An exposed phenylalanine lay at the heart of the target site, with a proline and a leucine beside it and charged side chains around the rim. The target was a putative redox protein from Archaeoglobaceae, annotated as a regulator of disulfide bond formation, and the binder was a 69-residue minibinder. All structures and binding changes described here were computed, not measured at the bench.

Target sequence: MKVRKSVDCIGMFCPTPLFEARKAVEEVEVGEIVEVLADDPSAKKDIPEWAERAGHEVVDVKEDDGVFIIKIRRGV

Starting binder: GVDDASLSPEVRWIRSILLDTARFMAEKRGPESALNVLRFAQRNFPEPKYRAVVEEVRELAERILAANQ

The binder's first helix made most of the interface. Its I17 and L18 met target F19, as did F40 from the second helix and F45 from a loop. Binder F24 lay against target L18 and W50, while binder D20, E27, K28 and R29 formed salt bridges around the edge. Each mutant was built on the running best, initially this design.

## Mutant 1: W13H+F24Q

Following W13H+F24Q, predicted affinity fell far below that of the starting design. Binder W13 had rested on target K23, E26 and E27, with a hydrogen bond to E26, and binder F24 had sat among target L18, D46, E49, W50 and R53. The mutant could not be placed reliably. Both replacements were smaller and more polar, so lost packing was a plausible cause, though neither swap could be singled out.

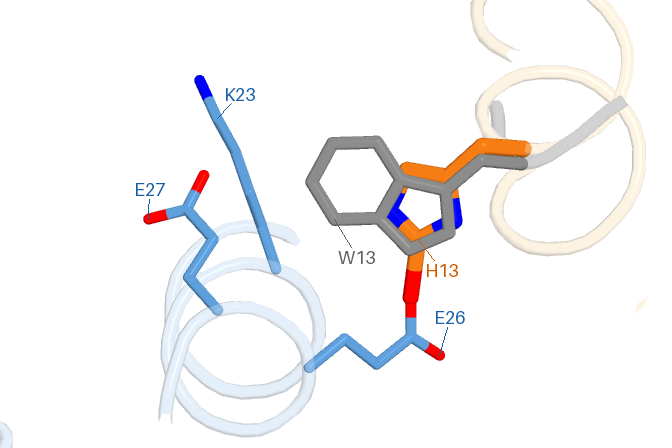
W13H is shown with the old side chain in gray, the new one in orange, and target K23, E26 and E27 in blue. In every panel, a dashed line is a polar contact in that particular model; the description keeps to bonds found in a majority of the models.

## Mutant 2: S16Y+R29G

Making S16Y+R29G would probably compromise binding, the prediction indicated. Binder S16 had only grazed target R22, but binder R29 had hydrogen-bonded to target S42 and paired with D46. Glycine could do neither and tends to loosen helices. With no dependable model of the complex, the tyrosine's share remained unknown.

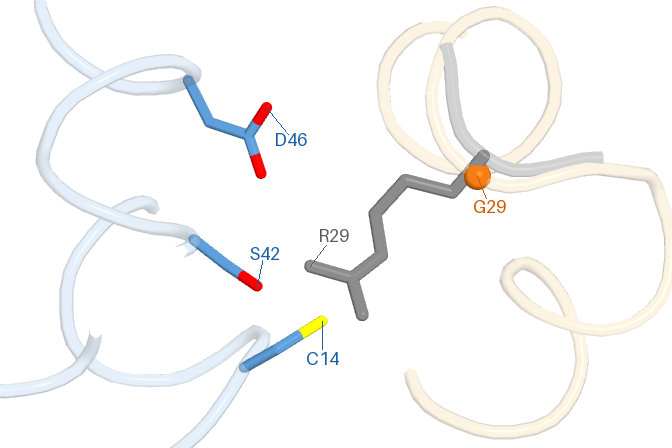
R29G is shown with target C14, S42 and D46.

## Mutant 3: E27Q+F40I

Computed affinity after E27Q+F40I stood far below that of the running best. Glutamine removed the charge that binder E27 had offered target R53, and isoleucine replaced a ring that had spanned target P15, T16 and F19. Either loss could have mattered, and the mutant's position on the target was uncertain.

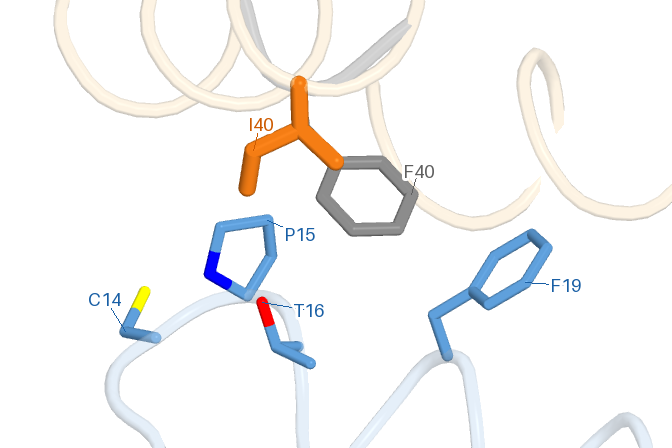
F40I is overlaid on the earlier design's pose, beside target C14, P15, T16 and F19.

## Mutant 4: I17W+F45W

With the running best as the baseline, I17W+F45W lowered predicted affinity. Binder I17 had fitted among target F19, R22 and K23, and binder F45 had leaned on the same F19. Tryptophan may have been too bulky at one or both positions, but no trustworthy structure emerged to show it.

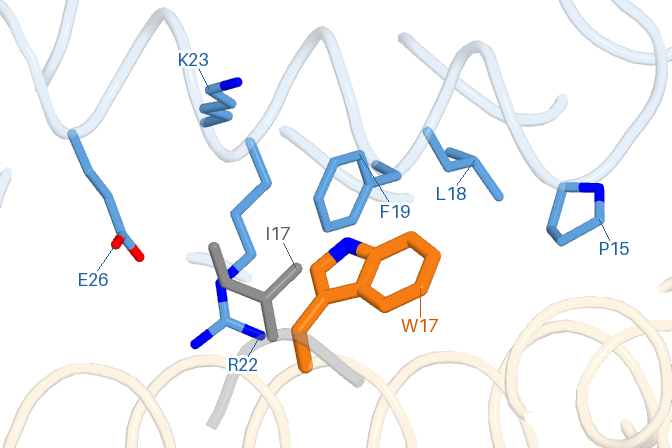
I17W is shown with target residues including F19, R22 and K23.

## Mutant 5: I14Y+T21W

I14Y+T21W registered as a large predicted regression. Binder I14 had brushed target F19, and binder T21 had lightly touched target P15 and L18. Light contact need not mean spare room: a large ring on this face could have held the helix off the target. That remained an inference, since the binding mode was unresolved.

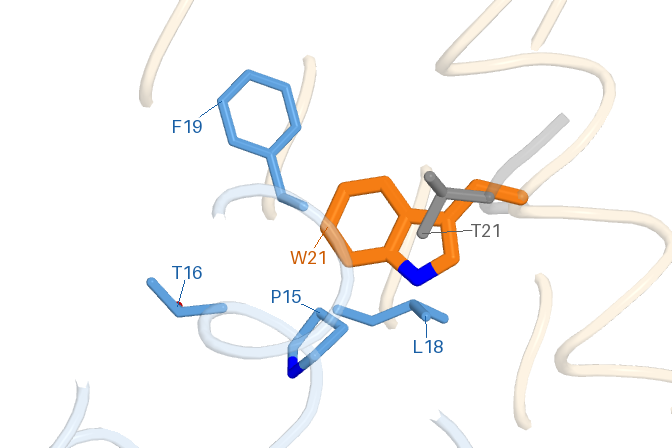
T21W is shown with target P15, T16, L18 and F19.

## Mutant 6: R29V+F45Q

With R29V+F45Q in place, the binder was predicted to underperform the running best by a wide margin. Valine could not reproduce arginine's polar bonds to target S42 and D46, and glutamine took an aromatic partner from target F19. No convincing complex was found, and the starting design stayed the running best.

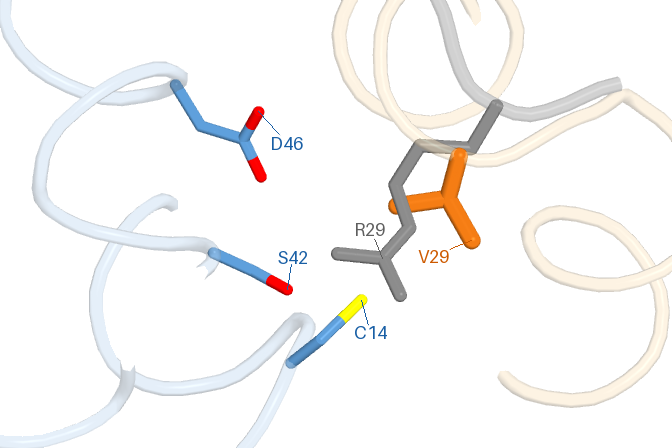
R29V is overlaid on the earlier design's pose, near target C14, S42 and D46.

## Mutant 7: M25L+K28T

Following M25L+K28T, predicted affinity increased greatly over the running best. Binder M25 had contacted target C14 and L18. Leucine kept both and added target P15 and D46, while binder T21 settled against target L18. Binder T28 gave up lysine's salt bridge to target E49 and only skimmed E49 and R53.

The branched leucine may have filled this mostly nonpolar patch more snugly, although the swaps were not tested apart. In this combination, at least, the salt bridge was dispensable. Both swaps were carried forward.

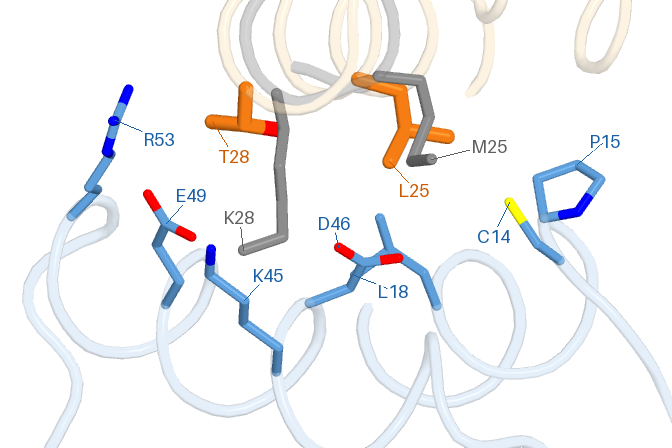
M25L+K28T is shown with target C14, P15, L18, K45, D46, E49 and R53.

## Mutant 8: T28V+N36R

Adding T28V+N36R was expected to improve binding over the running best. Both positions stayed marginal: binder V28 grazed target D46 as well as E49 and R53, and binder R36 grazed target C14 as well as P15. Nearby, binder R29 gained packing against target S42 and a hydrogen bond to its backbone. The benefit may therefore have come indirectly, from a small shift in seating. Both swaps joined the running best.

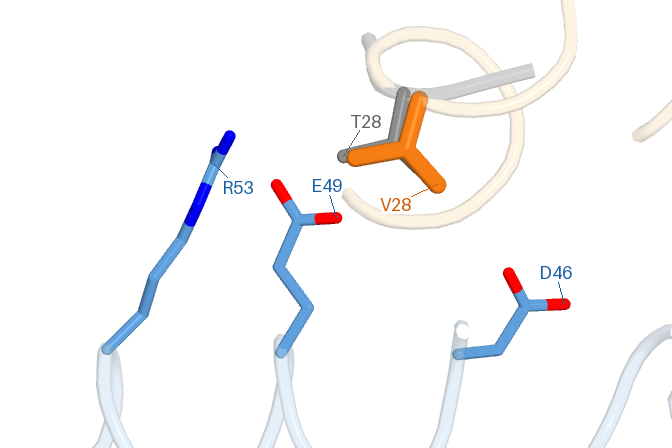
T28V is shown with target D46, E49 and R53.

## Mutant 9: W13Y

Modelled affinity after W13Y stood below that of the running best. Tyrosine still lay against target K23 and E26, but lost target E27 and traded the hydrogen bond to E26 for one to the K23 backbone. Binder R29 also lost its bond to the backbone of target S42. The new hydrogen bond apparently did not repay these losses.

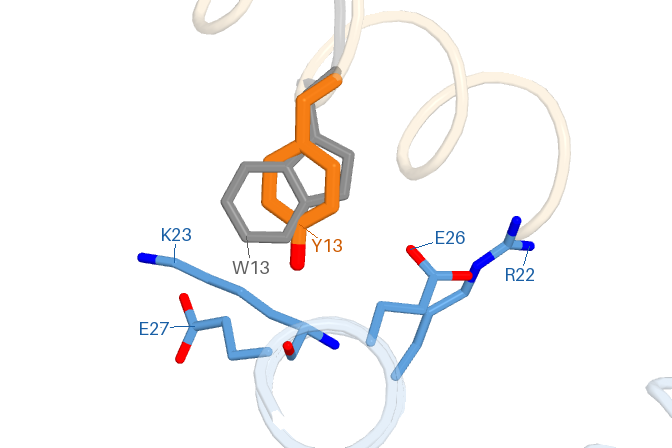
W13Y is shown with target R22, K23, E26 and E27.

## Mutant 10: D20H

Against the running best, D20H sharply lowered predicted affinity. Binder D20 had lain against target R22 in a salt bridge, which a bulkier, mostly neutral histidine could not replace. The mutant had no reliable placement, but this lone swap suggested that a small acidic side chain mattered here.

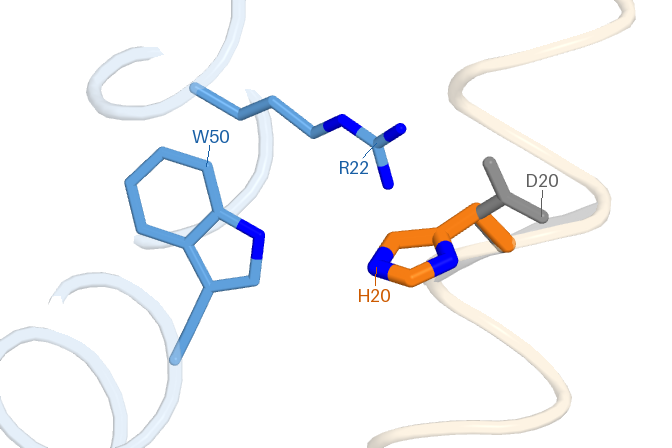
D20H is overlaid on the earlier design's pose, beside target R22 and W50.

## Mutant 11: S16W+F24I

S16W+F24I came out as a large computed step back. Binder F24 had reached target L18, E49, W50 and R53, a spread that the shorter isoleucine probably could not cover. Tryptophan also added bulk where binder S16 had just reached target R22. The complex was too uncertain to separate these effects.

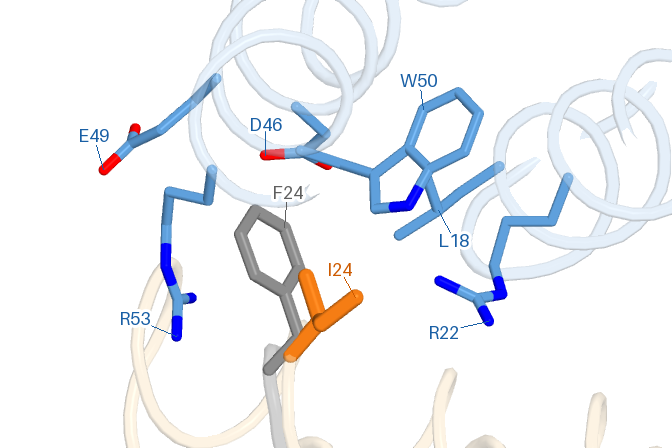
F24I is shown with target L18, R22, D46, E49, W50 and R53.

## Mutant 12: D20I+R29E

With D20I+R29E in place, the binder was predicted to trail far behind the running best. Isoleucine removed the charge facing target R22, and glutamate put a negative charge where arginine had paired with target D46. No credible pose resulted, consistent with broken salt bridges and possible repulsion.

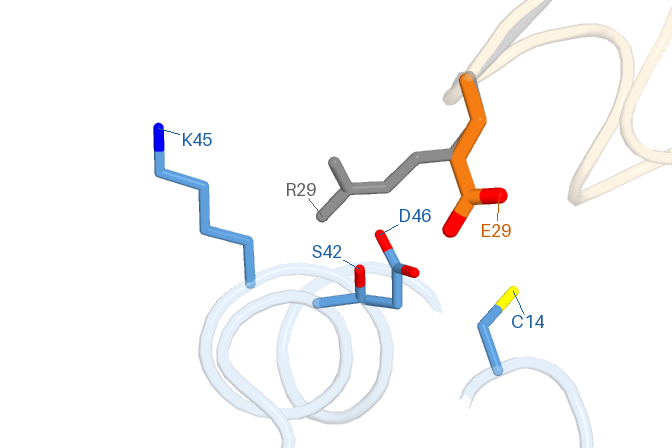
R29E is overlaid on the earlier design's pose, near target C14, S42, K45 and D46.

## Mutant 13: W13M

Following W13M, predicted affinity increased relative to the running best. Methionine kept the packing on target K23 and E26, though it gave up target E27 and the hydrogen bond to E26. Neighbouring binder I14 now pressed against target K23. A slimmer, flexible nonpolar chain perhaps let the helix settle along the carbon stems of these charged residues. W13M was carried forward.

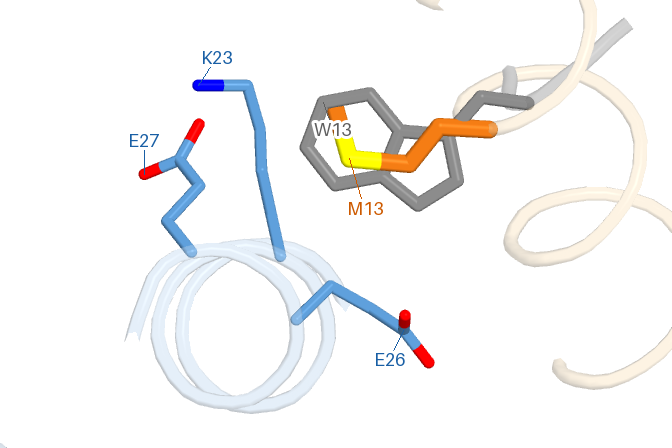
W13M is shown with target K23, E26 and E27.

## Mutant 14: M13R+R36I

Making M13R+R36I would probably weaken binding, by prediction. Binder R13 only skimmed target E26 and E27, giving up methionine's packing. Binder I36 lay against target C14 and P15, but lacked the hydrogen bond that R36 made to the C14 backbone in the running best. Binder I14 also lost target K23, and binder L25 lost target C14 and P15. New contacts from binder I17 and R29 seemed insufficient compensation.

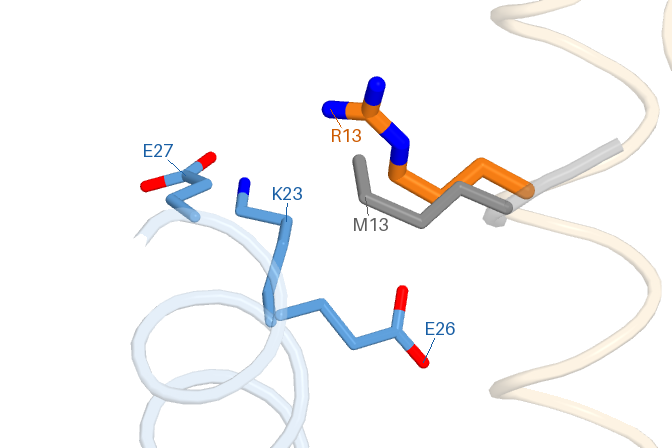
M13R is shown with target K23, E26 and E27.

## Mutant 15: M13K+I17L

Computed affinity after M13K+I17L stood below that of the running best. Binder K13 formed a salt bridge with target E27, and binder L17 kept isoleucine's partners while adding target E26. However, binder positions 13 and 14 no longer rested on target K23, and binder R29 let go of target S42. An exposed salt bridge may have been worth less than the contacts surrendered.

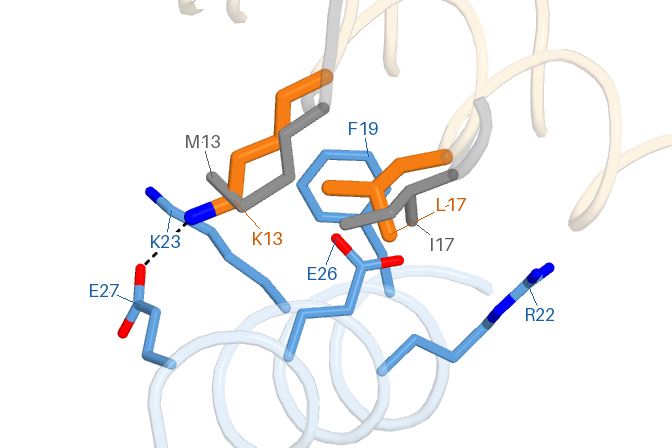
M13K+I17L is shown with target F19, R22, K23, E26 and E27.

## Mutant 16: I17M

With the running best as the baseline, I17M lowered predicted affinity steeply. Methionine touched the same target residues as isoleucine: F19, R22 and K23. Yet binder M13 lost target K23 and E26, and binder I14 lost K23, although binder L25 gained target D46. Isoleucine's compact, branched shape may have positioned the preceding helical turn, so that the cost fell on its neighbours.

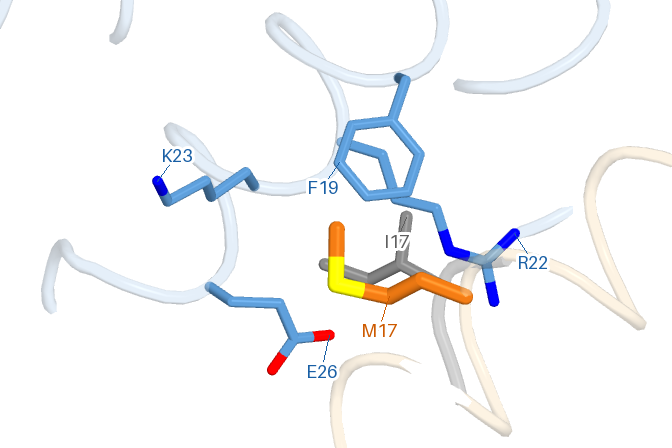
I17M is shown with target F19, R22, K23 and E26.

## Mutant 17: R36W+F45Y

R36W+F45Y registered as essentially no predicted change. Binder W36 rested against target C14 in place of arginine's hydrogen bond, and binder Y45 kept a ring on target F19. Binder F24 lost its contact with target D46. The exchanges seemed to balance, and neither swap was kept.

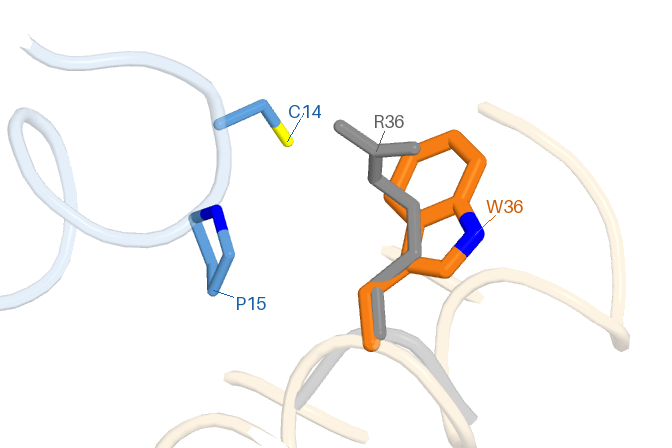
R36W is shown with target C14 and P15.

## Mutant 18: R29K+Q42E

With R29K+Q42E in place, the binder was predicted to roughly match the running best. Lysine lost target S42 but touched target C14 and preserved the salt bridge to D46, suggesting that positive charge was the main requirement. Binder position 42 made no lasting target contact before or after. The running best was unchanged.

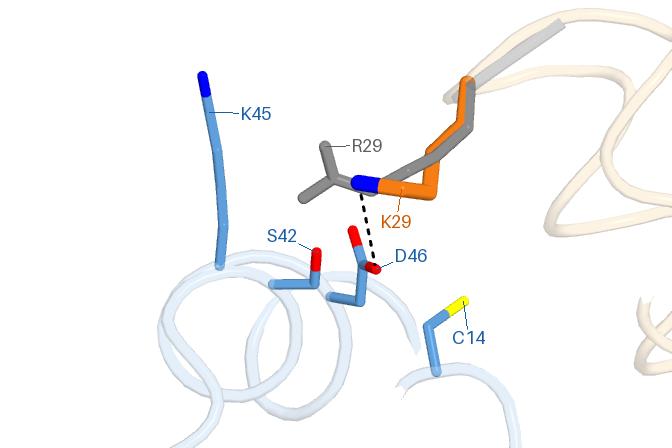
R29K is shown with target C14, S42, K45 and D46.

## Mutant 19: D4V+A52G

Following D4V+A52G, predicted affinity stayed about level with the running best. Binder position 4 lay in a loop and position 52 in the third helix. Neither engaged the target steadily in either form, which probably explained the indifference. The swaps were not retained.

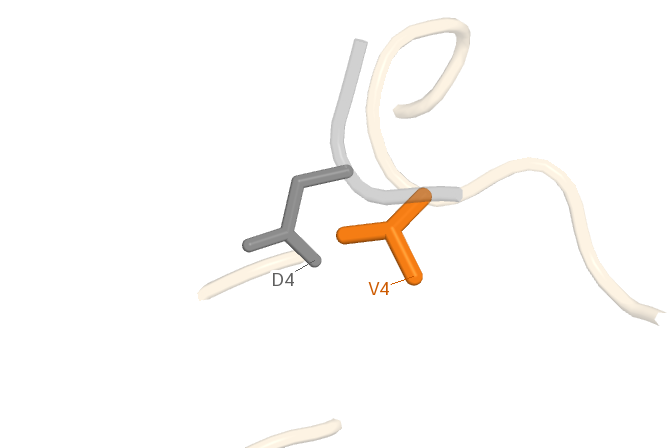
D4V is shown, with no target residue close enough to draw.

## What the predictions favored

The best design overall was mutant 13, which differed from the start by W13M+M25L+K28V+N36R and was predicted to bind far better.

Final binder: GVDDASLSPEVRMIRSILLDTARFLAEVRGPESALRVLRFAQRNFPEPKYRAVVEEVRELAERILAANQ

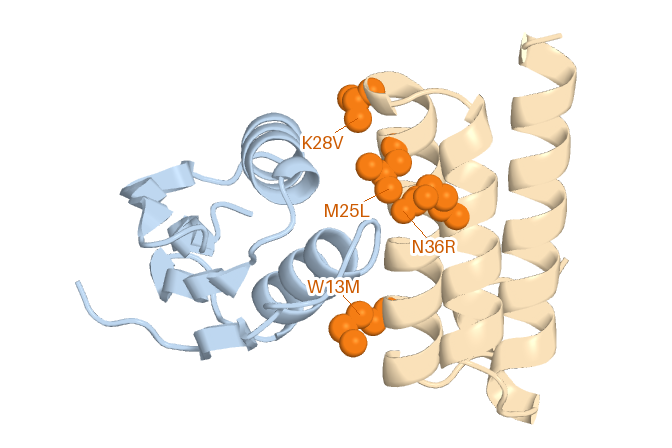
The final complex is shown with the target in pale blue, the binder in pale orange, and side chains that differ from the start as orange spheres.

The predictions favored a closely fitted nonpolar centre. Binder I17, L18, F40 and F45 surrounded target F19, while binder T21, L25 and V37 together covered target C14, P15 and L18. Isoleucine was the best residue tried at binder position 17. Phenylalanine looked preferable at 24 and 40, and leucine at 25, though that evidence came from paired swaps.

Around the rim, they favored complementary charges: aspartate at binder position 20 for target R22, arginine or lysine at 29 for target D46 and, less certainly, glutamate at 27 for target R53. Binder position 13 did best with methionine despite its charged surroundings, and position 28 needed no salt bridge. Tryptophan at 36 and tyrosine at 45 were tolerated together.

The swaps to avoid, on these predictions, were those that removed the charge at binder position 20 or 29, shrank the central aromatic residues, reshaped position 17 or put a positive charge at 13. Every mutant that added a large ring at 14, 16, 17 or 21 also fared worse, although each carried a second swap.